Mutating a minibinder against poly [ADP-ribose] polymerase

Target, poly [ADP-ribose] polymerase: MEARLGRTNIEETLFHGTDEQTCDKINKFGFNRSFCGKNATAYGNGTYFAVNANYSARPQYAKPNAYGVRHMYLTKVLVGDYIRGNHGMITPPNKPSHPDQQYDCVVDNVNQPGIYVIFHDAQAYPEYLIKFQ

Starting minibinder: MEELERFVKSISEDATLRIYRNDPGFPSGFRYTIEIPFKPDNPDFDRLLDEIIRRAVDYLRRRERRR

In silico complex, binder last:
């Protein structure tokens, strides 16, 4: 990814909120596209990561368990080149000037991303689990 | 650790963080869980959540470098 892009800032540290059942799977297996994407579709059908903790901490993403405990990850994400996502995307589009290359992810806003959507398991690596109420 | 604990107590007098190593079977590089077992009655808690996490992660990264 880095060599293809010709630059060094290809990763971000981002938040991901989830329910306890999905959290158990991520803890054992890491991120998998089949675990995620159930709660948000505005920019595509992938795994959603946020720049800000408070976005990922919202109960619709970090759903409280029976004890009121919410779960959120701080995750290393290989973001690479990105473009704005659209509803219904299942993979990033091809680059117009290089049609044999896809974008690496999609975002809510290209100029100042607040949300990144990843479509490949090998792009997201959990570093810390946060449990909170 | 003293600095982190002082910050946490400034938010809630009886508060502590729980930080522990994950099971070695977890994915590589996924070594710690941070528990925040308190919810202060503070309208700024969402912003404080980010600050708590950043300070805890900074502590853990410094600790890893000394090993």
């Amino acid at each position: 990814m880095e060599a293809r892009l010709g630059r060094t800032n290809i990763e971000e540290t981002l938040f991901h909120g989830t329910d306890e059942q999905t959290c158990d799977k991520i803890n054992k297996f890491g991120f998998n596209r089949s675990f995620c994407g159930k709660n948000a579709t505005a920019y595509g059908n992938g795994t959603y990561f946020a720049v800000n903790a408070n976005y990922s901490a919202r109960p619709q993403y970090a759903k409280p368990n029976a004890y009121g405990v919410r779960h959120m990850y701080l995750t290393k994400v290989l973001v690479g080149d990105y473009i704005r996502g659209n509803h219904g995307m299942i993979t990033p589009p091809n680059k117009p000037s290089h049609p044999d290359q896809q974008y690496d992810c999609v975002v809510d806003n290209v100029n100042q991303p607040g949300i990144y959507v990843i479509f490949h398991d090998a792009q997201a690596y959990p570093e810390y689990l946060i449990k909170f109420q | 650790m003293e600095e982190l604990e002082r910050f946490v107590k400034s938010i809630s007098e009886d508060a502590t963080l729980r930080i522990y190593r994950n099971d070695p079977g977890f994915p590589s590089g996924f070594r710690y869980t941070i528990e925040i077992p308190f919810k202060p009655d503070n309208p700024d808690f969402d912003r404080l959540l980010d600050e708590i996490i950043r300070r805890a992660v900074d502590y853990l990264r410094r600790r890893e470098r000394r090993r």

No experiment stands behind these structures or binding outcomes; all are computed predictions.

1. F26R with F30Y was flagged as a possible no-op for predicted affinity, so the starting sequence remained the working design. In the binder's loop, R26 only grazed target N27, where F26 had rested. Y30 gave up target Y73, E127 and Y128 but added a backbone hydrogen bond to P126, so gains and losses may have cancelled.

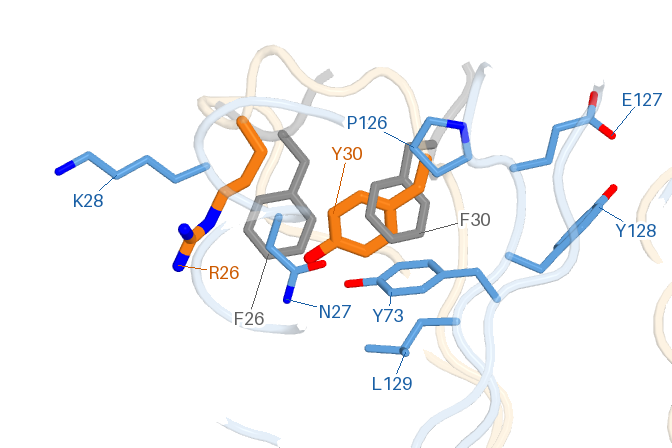
F30Y and F26R near target N27, Y73 and P126–L129, with old side chains gray, new ones orange and target residues blue. Dashes in these pictures mark polar contacts in a single prediction; the discussion ignores those that don't recur across predictions.

2. Under I34M and D50N, the interface was predicted to become much weaker. M34, on the binder's second strand, kept its backbone pairing with target L129 and K131 and reached Y128. N50, on the second helix, hydrogen-bonded to the backbone of target A53 instead of leaning on that residue. These contacts did not explain the drop.

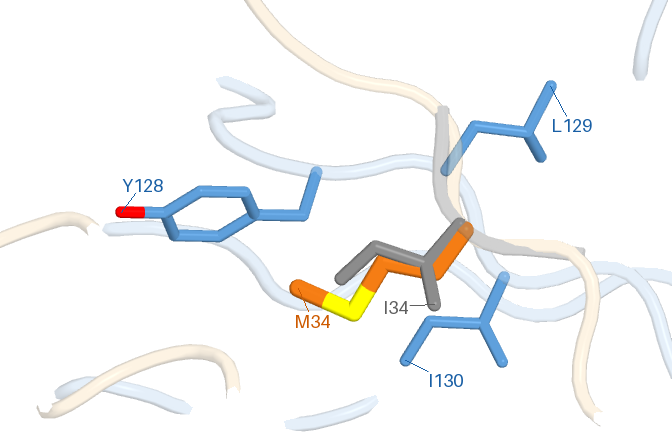
I34M beside target Y128, L129 and I130.

3. With E35K and I36D, the modelled interaction was strongly disfavoured. These strand positions lost their hold on target K131 and F132, and the binder shifted, pairing its T16 and R18 with the target instead. A lysine facing K131 and a charge facing the F132 ring plausibly spoiled the original arrangement.

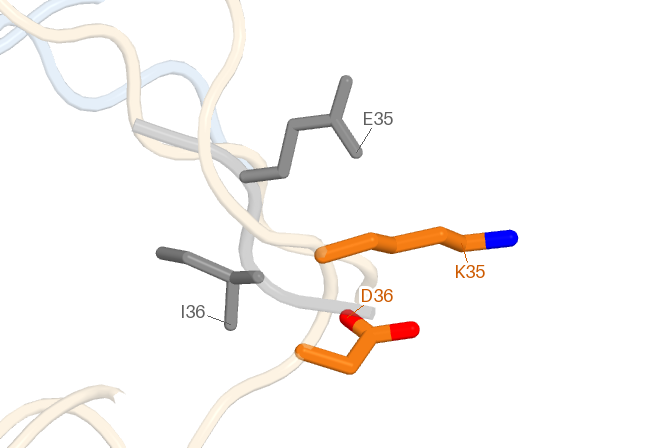
I36D and E35K, with the old binder laid onto the new pose and no target residue near enough to draw.

4. F30P with P37Y registered as a predicted affinity gain and became the working design. In the loop, P30 retained the phenylalanine's contacts with target N27, Y73, P126, Y128 and L129, dropping only E127. On the strand, Y37 reached target Q133, whereas P37 had no lasting partner. Proline may have stiffened the loop while tyrosine extended the interface, but their effects could not be separated.

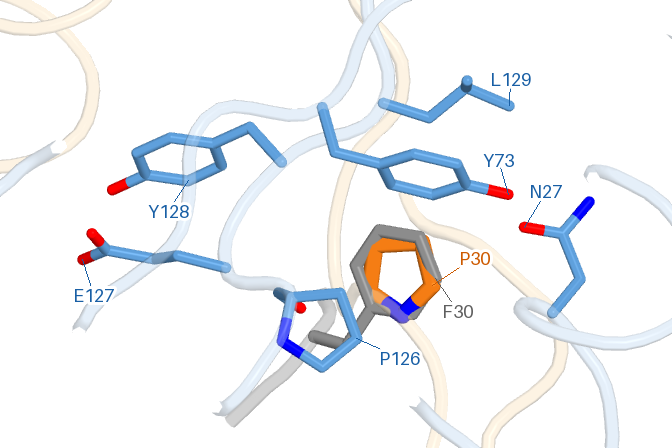
F30P among target N27, Y73 and P126–L129.

5. Under Y20D and R61H, the computed interface became far weaker. On the second helix, H61 traded the arginine's salt bridge with target E127 for a hydrogen bond to Y128. On the first strand, D20 lost a faint contact with target K131. Either the missing charge pair or poorer support for the binder's fold could have been responsible.

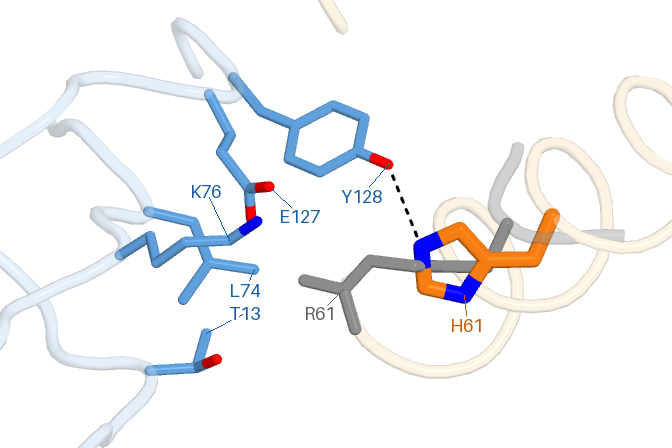
R61H near target T13, L74, K76, E127 and Y128.

6. In the S28P and E64R variant, interaction was predicted to be heavily disfavoured. P28 still lay against target F29, and helix residue R64 kept the hydrogen bond to target Y128 while removing a like-charge encounter with E127. Those contacts offered no explanation, though proline may have distorted the loop, since binder F26 left target K28.

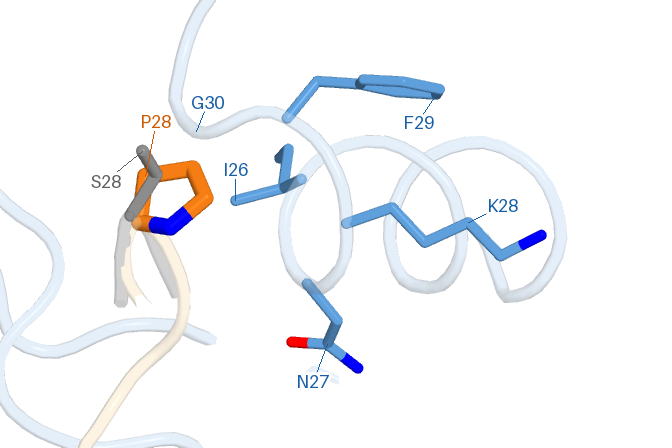
S28P beside target I26–G30.

7. S28W with F45Y was flagged for a gain in predicted affinity, and both mutations entered the working design. W28 offered target F29 a broad aromatic surface in place of a small serine. On the second helix, Y45 hydrogen-bonded to the backbone of target Q133, which F45 had simply rested against. Binder Y37 also spread onto target V69, K131 and F132, so either end of the interface may have benefited.

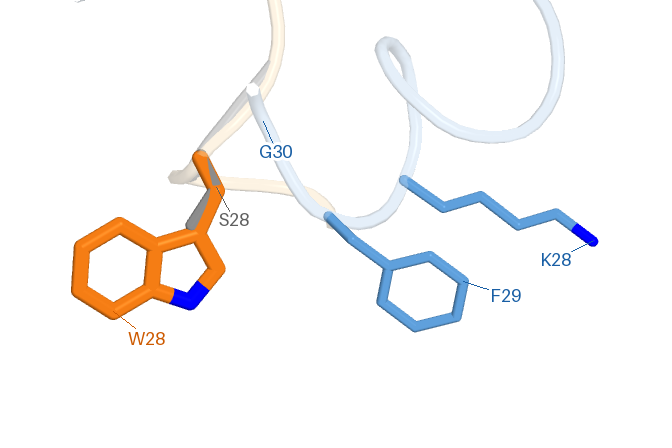
S28W beside target K28, F29 and G30.

8. Under I34V and F38R, the interface was expected to weaken sharply. V34 preserved the backbone pairing with target L129 and K131, but loop residue R38 lost the backbone hydrogen bond to target Q133. Shrinking one hydrophobic side chain and putting a charge in place of another may have loosened the strand's support.

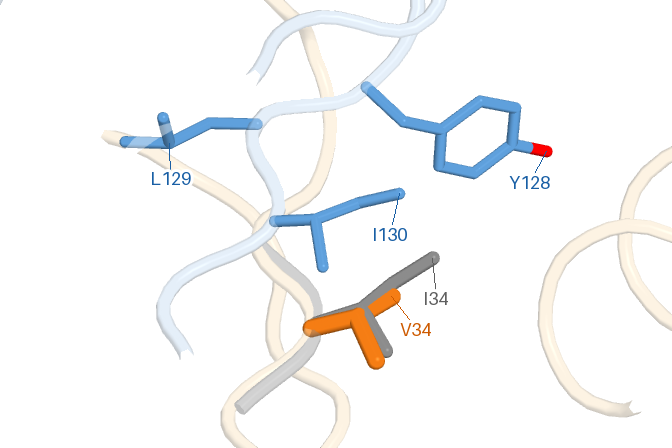
I34V next to target Y128, L129 and I130.

9. With F26D and P30F, the computed interaction was disfavoured. D26 lost the contact with target K28 and only skimmed N27, while the restored F30 exchanged target Y128 for E127. Binder W28 gained contacts along target K28–G30, suggesting a loop that had rearranged without fitting better.

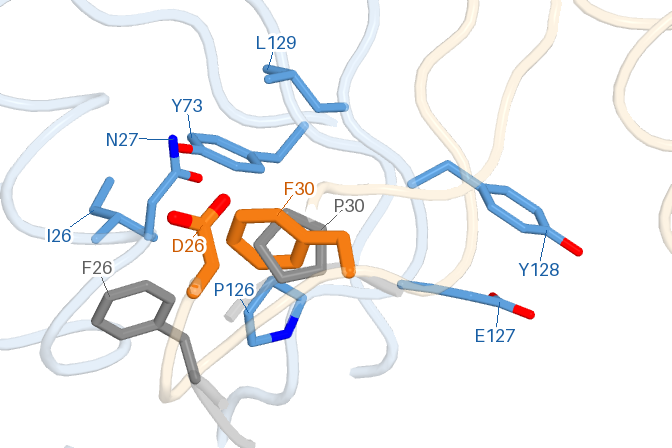
P30F and F26D near target I26, N27, Y73 and P126–L129.

10. Y37F with Y45F came out as a predicted affinity loss. Each mutation removed only a hydroxyl. F37 lost target K131, and F45 lay against target F132 and Q133 without the hydrogen bond to the Q133 backbone. Since both rings stayed in contact, at least one hydroxyl appeared to matter.

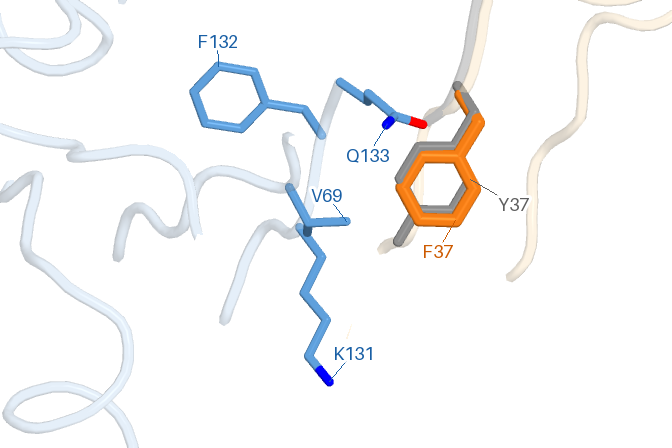
Y37F among target V69, K131, F132 and Q133.

11. Under L49F and L60R, the modelled interface became weaker. On the second helix, F49 reached beyond target F132 to M72 and I130, and R60 stayed on target Y128. However, binder V57 lost target L74 and binder E64 lost its hydrogen bond to target Y128, so the larger side chains may have nudged the helix.

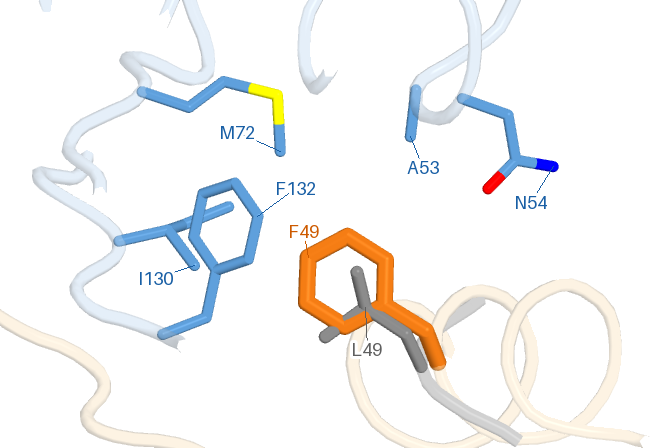
L49F near target A53, N54, M72, I130 and F132.

12. In the Y32F and D50G variant, predicted interaction was essentially unaffected, and neither mutation was kept. On the strand, F32 preserved both the contact with target Y128 and the backbone pairing with L129. G50 lost the hydrogen bond to target N54, while binder R61 gained one to target T13. The Y32 hydroxyl and the D50 side chain both seemed dispensable.

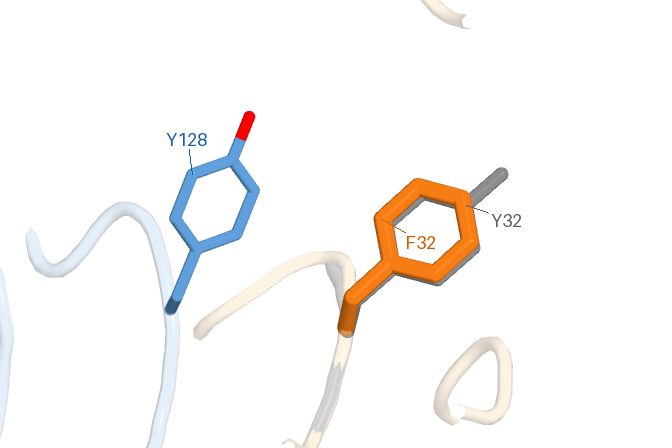
Y32F beside target Y128.

13. P30F with Y37F was flagged for a loss of predicted affinity. F30 held target N27, Y73 and P126 but let go of Y128 and L129, whereas F37 kept all the tyrosine's partners. That pointed tentatively to the loop, although Y37F had also featured in the loss in variant 10.

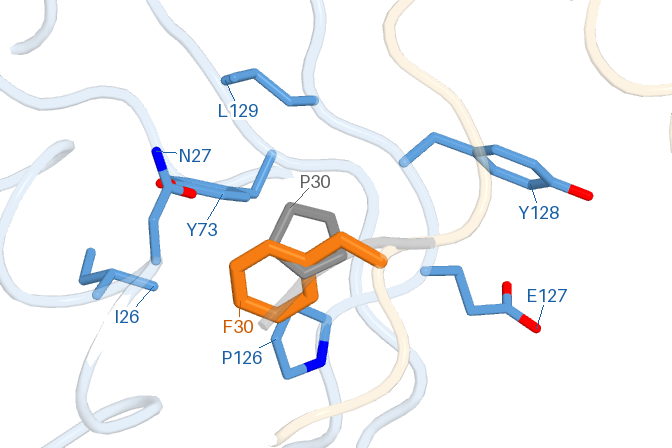
P30F among target I26, N27, Y73 and P126–L129.

14. Under F26T and I34Y, the interface was predicted to become much weaker. T26 lost target K28, while Y34 kept its backbone pairing and added target Y128. Further along, binder Y37 came away from target V69, K131 and F132, perhaps because the bulky ring at position 34 altered how the strand sat.

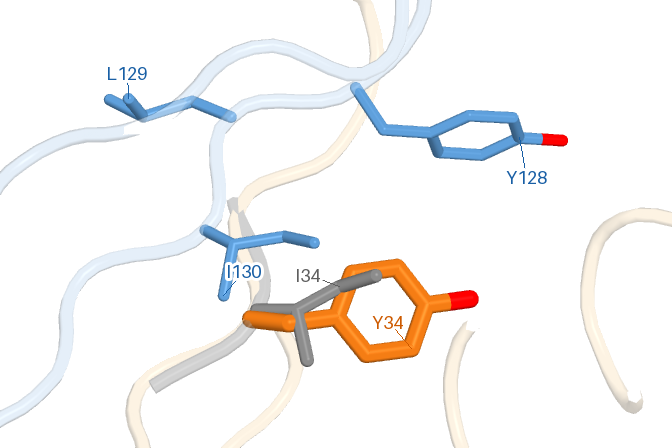
I34Y beside target Y128, L129 and I130.

15. With E35Q and Y45L, the modelled interaction was strongly disfavoured. Neutral Q35 hardly reached target K131, and L45 replaced the hydrogen bond to target Q133 with packing against F132 and Q133. Binder Y37 again lost target V69, K131 and F132. The acid near the lysine, the tyrosine's anchor, or both may have secured this end.

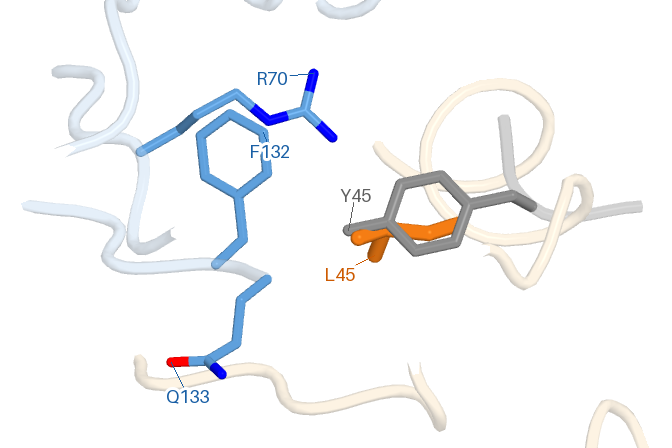
Y45L near target R70, F132 and Q133.

16. F26E with V57L registered as a possible no-op for computed affinity and was not carried forward. E26 only brushed target N27 and K28, while L57, on the second helix, covered target L74 and Y128 as valine had. Unless the effects offset each other, the ring at position 26 was optional and position 57 tolerated a slightly larger aliphatic group.

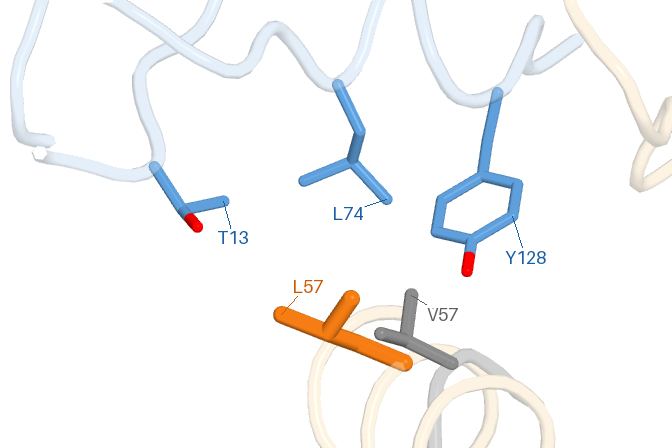
V57L near target T13, L74 and Y128.

17. Under P30W and Y37T, the predicted interface became far weaker. W30 lost target Y73 but gained E127 and a backbone hydrogen bond to P126. T37 kept only target Q133. Threonine was probably too short to cover the tyrosine's patch, and the loop may also have missed proline's rigidity.

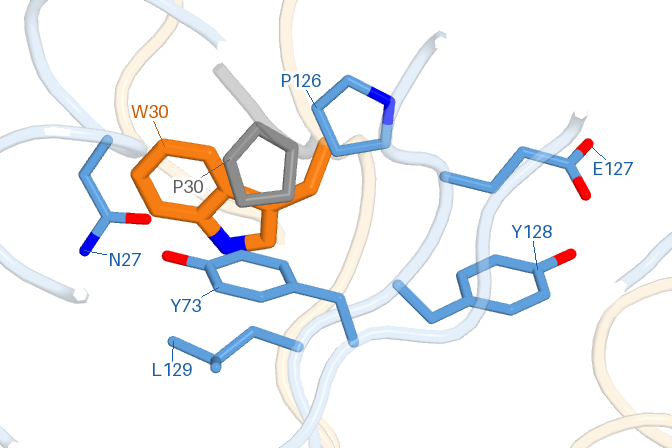
P30W among target N27, Y73 and P126–L129.

18. In the R31M and F38N variant, interaction was expected to be heavily disfavoured. Loop residue R31 had hydrogen-bonded to target Y125 and held E127 through both backbone pairing and a salt bridge; uncharged M31 merely grazed E127. N38 lost the backbone hydrogen bond to target Q133. The binder's strand had thus lost anchors at both ends, a likely reason for the drop.

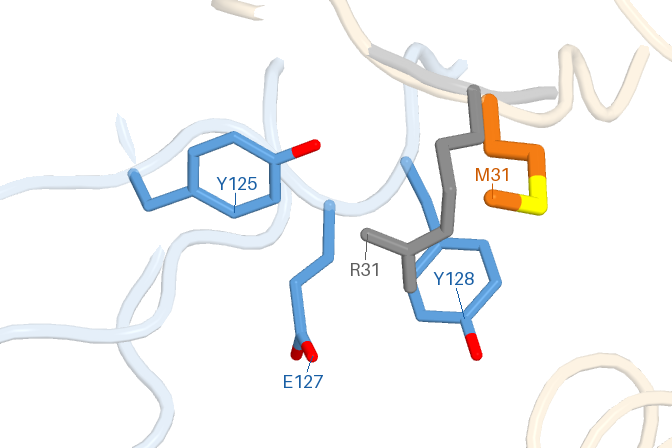
R31M beside target Y125, E127 and Y128.

The best design overall was variant 7, which carried S28W, F30P, P37Y and F45Y. It was predicted to bind far better than the starting design, with a confidently modelled interface.

Final sequence: MEELERFVKSISEDATLRIYRNDPGFPWGPRYTIEIYFKPDNPDYDRLLDEIIRRAVDYLRRRERRR

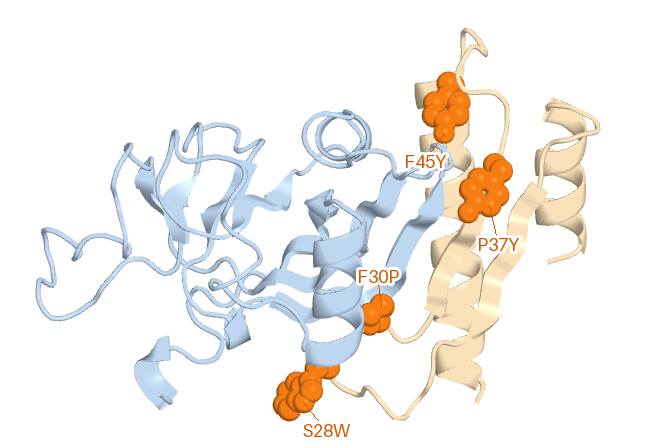
The whole final complex, with the target pale blue, the binder pale orange and the side chains of S28W, F30P, P37Y and F45Y as orange spheres.

The predictions favoured a binder whose residues 31–38 ran along target E127–Q133, held by backbone hydrogen bonds. Because mutations always came in pairs, the side-chain preferences are inferences. At one end, the favoured binder placed a large aromatic, W28, on target F29, a compact P30 against target Y73 and P126, and positive R31 and R61 at target E127. At the other, it set acidic E35 by target K131 and the tyrosines Y37 and Y45 around the target's last residues. Hydrophobic L49, I53, V57 and L60 on the binder's helix covered target F15, L74, Y128, I130 and F132.

The predictions went against variants that replaced binder I34 or F38, put an acid at 20 or 36, removed the charges facing target E127 and K131, swapped P30 for an aromatic, or gave up the tyrosines at 37 and 45. Proline at 28 and larger side chains at 49 and 60 also appeared only in losing variants. Binder positions 26, 32, 50 and 57 accepted some changes with little predicted effect. Extra contacts from a mutated residue were a poor guide, since they often came with losses elsewhere along the interface.